Student: The target is shikimate kinase from Bacillales. Which site does the binder cover?

Tutor: A mostly helical surface with a few loop residues, mixing hydrophobic patches with charged side chains.

Student: Here is the target sequence: MDQRTSKIVLVGFMGTGKSTVSRLLAEQLGWSRYDSDEVIEETEGKISKLFETYGEAGFRDIESKVLVSLLEAKESSVIATGGGCVLMEHNREFMLKHGFVVALTADAEHIIERVKSDTSRPLLQGDIAANVHRIMEQRKHAYDFAHLRLNTTSLTPQQAADMIMKALQDK

The binder is a nanobody, starting as: QVQLQESGGGLVEAGGSLRLSCLGSGLTSSLEAMGWFRQAPGKEREFVASIWRRDGSTNYADSVKGRFTISRDNAKNTVYLQMSSLKPEDTAVYYCAGLFLNGPEVWGQGTQVTVSS

Predicted structure:
């Protein structure tokens, strides 16, 4: 089994299309699709509760264990990752070792429009544009490790999936 | 553990003042912002004010601008909401929230503020 060609890992900021693009890729390849945050919540409990109970460091350990489990599984899969998966160096190294890592990016204006409808982070709603720019600045280098960076601002999800498939074939 | 605990609520007459406190424990350098929300009976929770840790920038809902001030004491891991010129419409449960970079929003249990007419 060729493990390097059997995993696609999507990383990226909110509002870049990871969820939709991951589903399209998995459908086209006939692979399973996972979201690391969803798997954490299905197997470990609500992320907010884990964070409160174990602190940030404890939550990051849980997050890493779930990511490792998904990447080591024998089945082929497309994995959409939670935003925190890229923070730990060992997570980045493990993603690069086991899969084709694609960072989805988008222009700030695009992300701002997506965040306006996001009810999961109400503190962003005060001054959405300023708050998004602050977070993007904090994350500006978080995705540099990826094999491929793809700006999705002017792409449909299908166009993004097609470009990822082409890049995977050329690999 | 990460925990937020509000205090300072109570009954106050219209036109009066009250200071709410939110004590954080287990806070890390990934904390980006803290803020206050409120929920009146039968209404949706609404944004009141926020303060961003790195640059100290503040935001206020239009309904409270000029009457409420958010501030932070990093040494005590505490965020304050100074409320003045209080109105009966400010009656609500006030919740403290924290936003962590690449993490969830964390919420306190809430403190009741009741403004009598």
């Amino acid at each position: 089994m060729d493990q390097r060609t059997s995993k696609i890992v999507l990383v990226g900021f909110m509002g870049t299309g990871k969820s939709t693009v991951s589903r399209l890729l998995a459908e086209q390849l006939g692979w399973s699709r996972y979201d690391s945050d969803e798997v954490i919540e299905e197997t470990e409990g609500k992320i907010s509760k884990l964070f409160e109970t174990y602190g940030e460091a404890g939550f990051r350990d849980i997050e890493s264990k779930v990511l490792v489990s998904l990447l080591e599984a024998k089945e082929s899969s497309v994995i959409a990752t939670g935003g925190g998966c890229v923070l730990m160096e060992h997570n980045r190294e493990f993603m690069l070792k086991h899969g084709f890592v694609v960072a989805l990016t988008a222009d700030a204006e695009h992300i701002i429009e997506r965040v306006k409808s996001d009810t999961s982070r109400p503190l962003l709603q005060g001054d959405i544009a300023a708050n998004v720019h602050r977070i993007m600045e904090q994350r500006k280098h978080a995705y540099d490790f990826a094999h491929l960076r793809l700006n999705t601002t002017s792409l449909t999800p299908q166009q993004a999936a097609d470009m990822i498939m082409k890049a995977l074939q050329d690999k | 553990q990460v925990q937020l605990q509000e205090s300072g609520g109570g009954l106050v007459e219209a036109g009066g003042s009250l200071r709410l406190s939110c004590l954080g424990s287990g806070l890390t350098s990934s904390l980006e912002a803290m803020g206050w929300f409120r929920q009146a009976p039968g209404k949706e929770r609404e944004f009141v004010a926020s303060i961003w840790r790195r640059d100290g920038s503040t935001n206020y809902a239009d309904s409270v601008k000029g009457r409420f001030t958010i501030s932070r004491d990093n040494a005590k891991n505490t965020v304050y909401l100074q409320m003045s010129s209080l109105k009966p419409e400010d009656t609500a449960v006030y919740y403290c929230a924290g936003l962590f970079l690449n993490g969830p929003e964390v919420w306190g249990q809430g403190t009741q503020v009741t403004v009598s007419s």

Tutor: Numbering runs sequentially along each chain, not by an antibody scheme. All structures and binding effects here are model predictions, and experiments might show otherwise.

Student: What happens on changing binder valine 106 to leucine?

Tutor: Val106, in CDR3, rests against target Glu52. The mutant is favored by the calculation and becomes the running best. Leucine keeps that contact and adds target Ser48 and Phe51, probably through its longer reach.

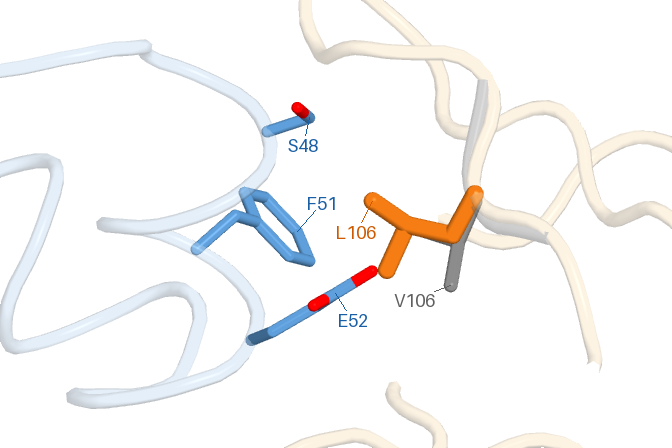
Valine 106 to leucine, with the old side chain gray, the new one orange, and target Ser48, Phe51 and Glu52 blue. These views use one predicted model apiece and draw its polar contacts as dashes; some don't hold up in repeat predictions, and the text doesn't count them.

Student: And leucine 101 to phenylalanine?

Tutor: This CDR3 leucine lies against target Arg139. The mutant underperforms the running best in silico. Phe101 adds contact with target Leu87 and a backbone hydrogen bond to Arg60, but binder Asn102 loses Leu87. The ring may merely displace its neighbor.

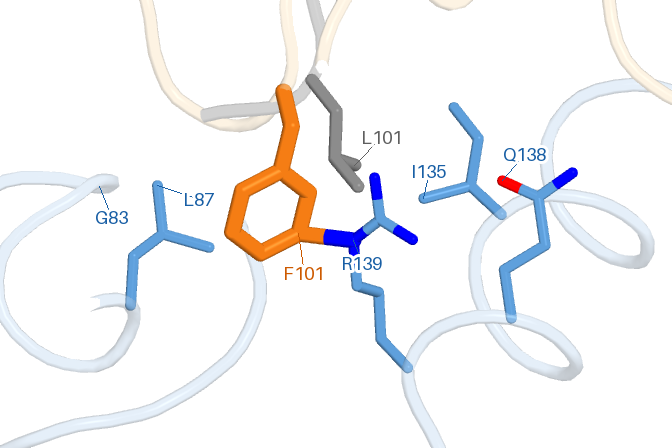
Leucine 101 to phenylalanine, near target Leu87 and Arg139.

Student: What about glycine 98 to tryptophan?

Tutor: Gly98, in CDR3, only grazes target Leu123. The change is disfavored by the calculation. Tryptophan gains no contact, and binder Glu105 stops packing against target Pro122, suggesting that bulk here disturbs the loop.

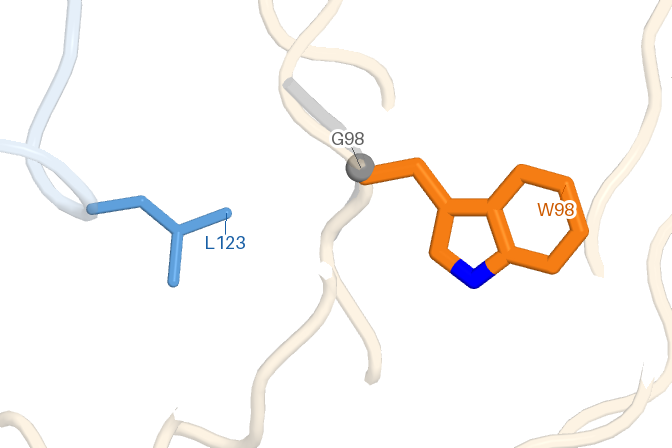
Glycine 98 to tryptophan, beside target Leu123.

Student: In CDR1, how does glutamate 32 to phenylalanine fare?

Tutor: Glu32 brushes target Gln138. The mutant is expected to be a much weaker binder. The ring meets target Arg134, Ile135 and Gln138, while binder Trp52 loses target Leu124 and Ile135. It may crowd that tryptophan, and it removes a negative charge near target arginines.

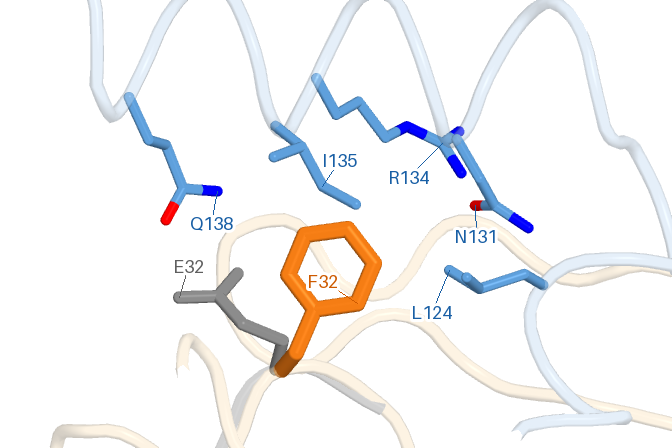
Glutamate 32 to phenylalanine, with target Arg134, Ile135 and Gln138.

Student: And phenylalanine 100 to methionine?

Tutor: Phe100, in CDR3, sits against target Phe51. Methionine comes out behind in the prediction. It touches target Phe51 and Glu56, but binder Val2 loses its backbone hydrogen bond with target Glu52. A flexible chain may replace aromatic packing poorly.

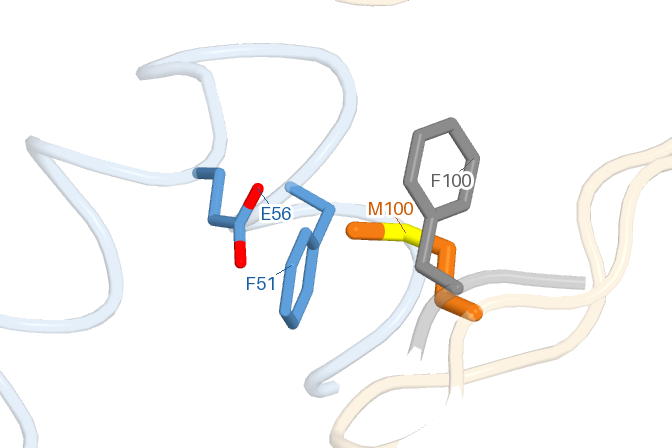
Phenylalanine 100 to methionine, near target Phe51 and Glu56.

Student: What does asparagine 59 to lysine do?

Tutor: Asn59, in CDR2, contacts target Gly126. The change is predicted to destabilize the complex. Lysine touches target Asp127 instead, without a salt bridge, and binder Trp52 and Asp55 lose some packing. It may be too long for this spot.

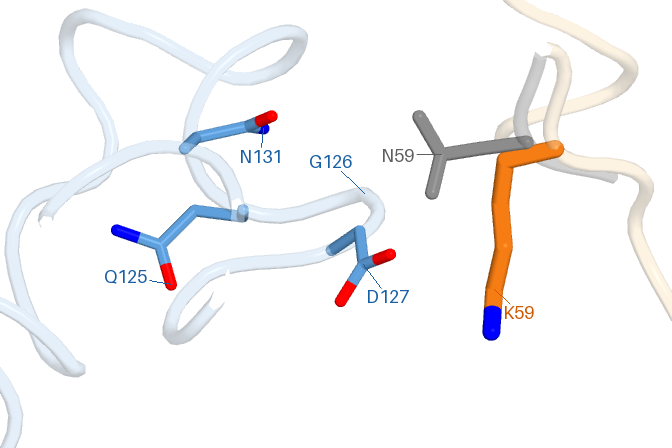
Asparagine 59 to lysine, beside target Gly126 and Asp127.

Student: And alanine 97 to threonine?

Tutor: Ala97, in CDR3, nestles against target Leu123. The mutant comes out about level in the prediction, so alanine stays. Threonine only skims that leucine, apparently offering nothing extra.

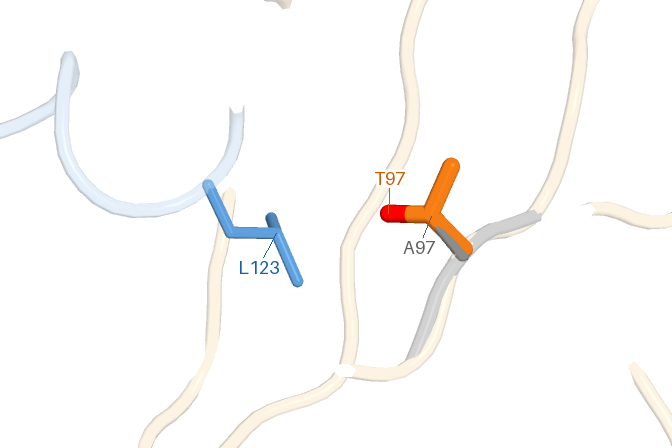
Alanine 97 to threonine, next to target Leu123.

Student: How about proline 104 to threonine?

Tutor: Pro104, in CDR3, sits against target Ile47, Ser48 and Phe51. The mutant is strongly disfavored by the calculation. It has no reliably predicted binding arrangement, so its contacts cannot be read. Proline's rigid ring may both shape the loop and fit this patch.

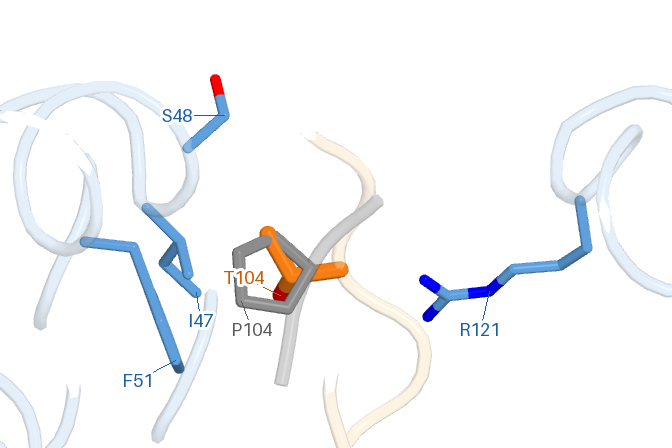
Proline 104 to threonine, with target Ile47, Ser48 and Phe51.

Student: And serine 57 to alanine?

Tutor: Ser57, in CDR2, hydrogen-bonds to target Arg134. The mutant outperforms in silico, so Ala57 joins Leu106 in the running best. Alanine gives up the bond and scarcely reaches the arginine, so the contacts at this position do not explain the gain.

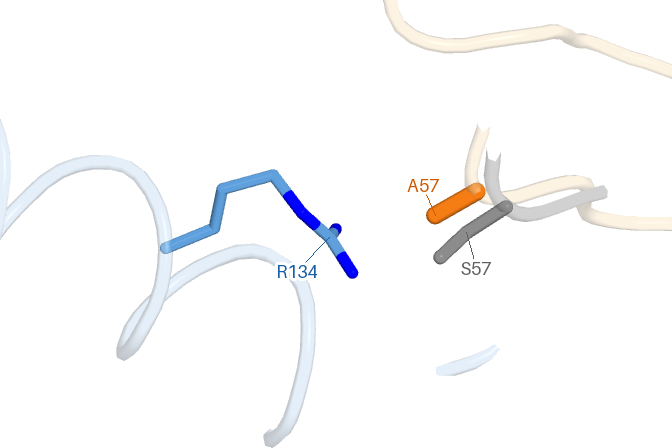
Serine 57 to alanine, beside target Arg134.

Student: What about asparagine 59 to threonine?

Tutor: In the running best, Asn59 now touches target Gly126 and hydrogen-bonds to Asn131 and the Asp127 backbone. This mutant is expected to be a weaker binder. Threonine retains only the Gly126 contact. With lysine also behind, asparagine's length and amide seem suited to this stretch.

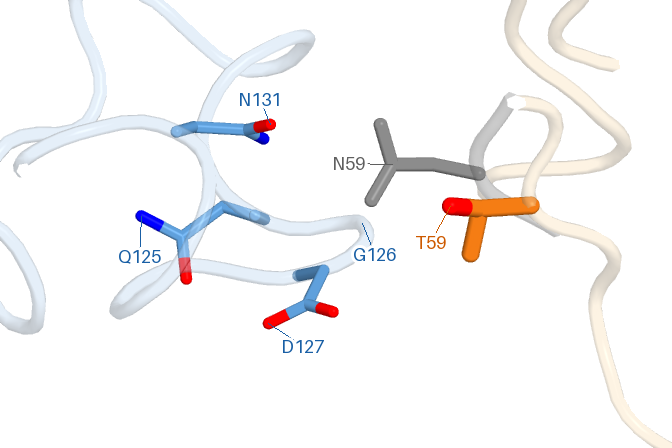
Asparagine 59 to threonine, near target Gly126, Asp127 and Asn131.

Student: And asparagine 102 to proline?

Tutor: Asn102, in CDR3, lies over target Gly83 and Gly84, hydrogen-bonding to Arg139 and, through its backbone, to Arg60. The change is predicted to stabilize the complex and enters the running best. Proline loses the Arg139 bond, keeps the rest and adds target Leu87, while binder Leu99 gains target Leu124. Nonpolar packing and a stiffer loop probably outweigh the loss.

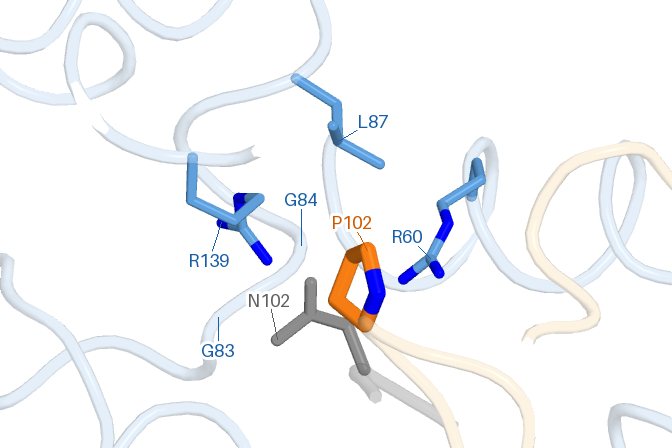
Asparagine 102 to proline, with target Arg60, Gly83, Gly84, Leu87 and Arg139.

Student: What follows from glycine 98 to arginine?

Tutor: Gly98 still has only glancing contact with target Leu123. The mutant comes out far behind in the prediction, with no trustworthy placement on the target. Together with tryptophan, this suggests that the loop needs glycine's smallness or backbone freedom.

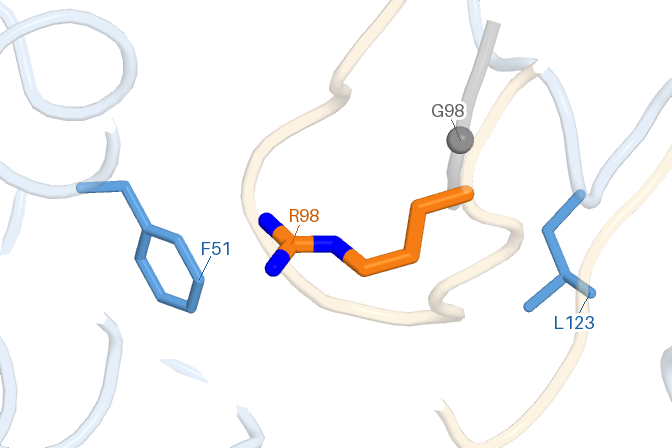
Glycine 98 to arginine, near target Phe51 and Leu123.

Student: And proline 104 to phenylalanine?

Tutor: Pro104 still meets target Ile47, Ser48 and Phe51. The mutant underperforms by a wide margin in silico. Phenylalanine touches the same residues, but binder Pro102 loses its bond to target Arg60, and binder Leu99 and Leu101 each lose a hydrophobic partner. As with threonine, the likely cost is loop shape.

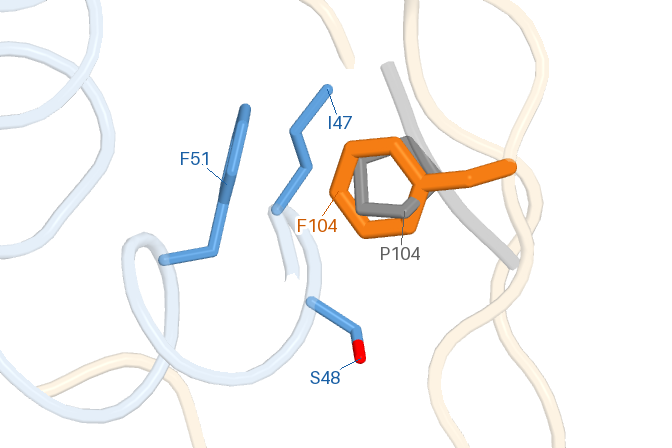
Proline 104 to phenylalanine, beside target Ile47, Ser48 and Phe51.

Student: How does leucine 101 to glycine do?

Tutor: Leu101 now contacts target Met14, Arg121 and Ile135. The change is disfavored by the calculation. Glycine loses these contacts and just brushes target Arg139. Since phenylalanine also falls behind, a medium aliphatic side chain seems to fit.

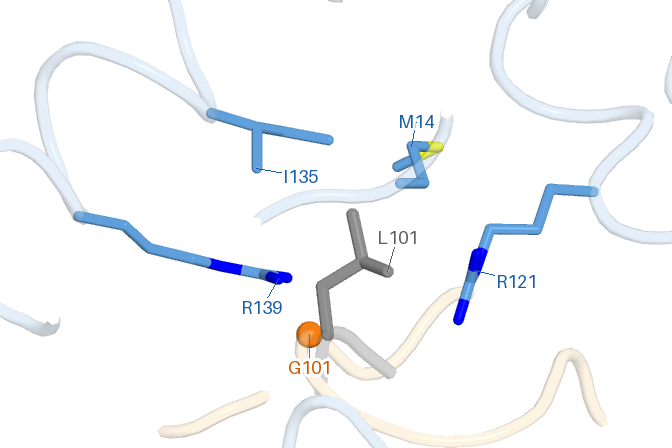
Leucine 101 to glycine, with target Met14, Arg121, Ile135 and Arg139.

Student: And phenylalanine 100 to leucine?

Tutor: Phe100 still leans on target Phe51. The change is predicted to destabilize the complex greatly. Like methionine, leucine touches target Phe51 and Glu56, and binder Val2 loses its bond to target Glu52. Binder Asn59 also loses its Gly126 contact and Asp127 bond on the target. The aromatic ring may help seat the whole nanobody.

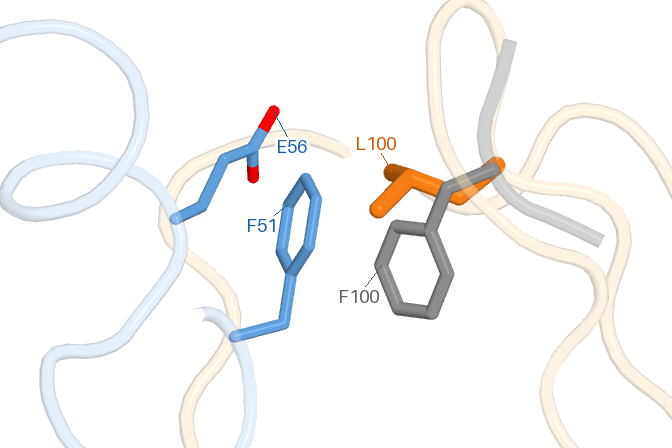
Phenylalanine 100 to leucine, near target Phe51 and Glu56.

Student: Which design is best overall?

Tutor: The one combining valine 106 to leucine, serine 57 to alanine and asparagine 102 to proline. It is expected to be a much stronger binder than the start, and its interface is confidently predicted.

Its sequence is: QVQLQESGGGLVEAGGSLRLSCLGSGLTSSLEAMGWFRQAPGKEREFVASIWRRDGATNYADSVKGRFTISRDNAKNTVYLQMSSLKPEDTAVYYCAGLFLPGPELWGQGTQVTVSS

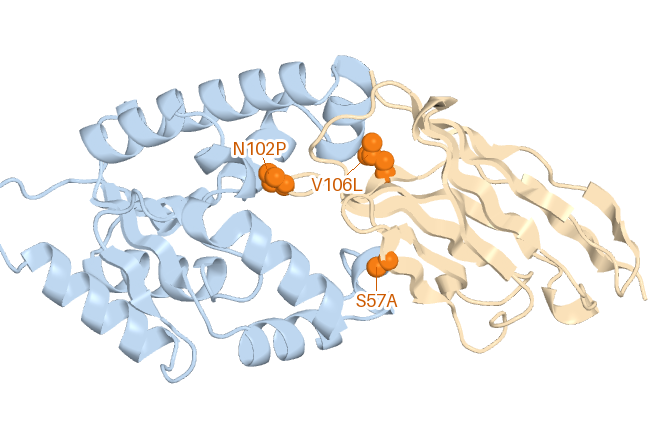
The final complex, with the target pale blue, the binder pale orange and the changed side chains as orange spheres.

Student: So what does this target want from a binder?

Tutor: The predictions favor a largely hydrophobic CDR3 that keeps its shape. Around target Phe51, they favor aromatic Phe100, rigid Pro104 and the longer aliphatic Leu106. Binder Pro102 covers target Gly83, Gly84 and Leu87, while medium-sized Leu101 reaches target Met14, Arg121 and Ile135.

Binder Phe37, Leu99, Glu105 and Trp107 gather around target Pro122 and Leu123, and binder Trp52 and Asp55 engage target Arg134, though no mutant tests these positions. At the polar edge, the predictions favor binder Glu32 by target Gln138 and binder Asn59 by the target's Asp127 backbone, with a small alanine at binder position 57.

They disfavor large side chains at binder position 98, an aromatic ring at 32, much more or less bulk at 101, and the replacements tried for Asn59, Phe100 and Pro104. A new contact can come at the cost of others, and a hydrogen bond is not always worth keeping.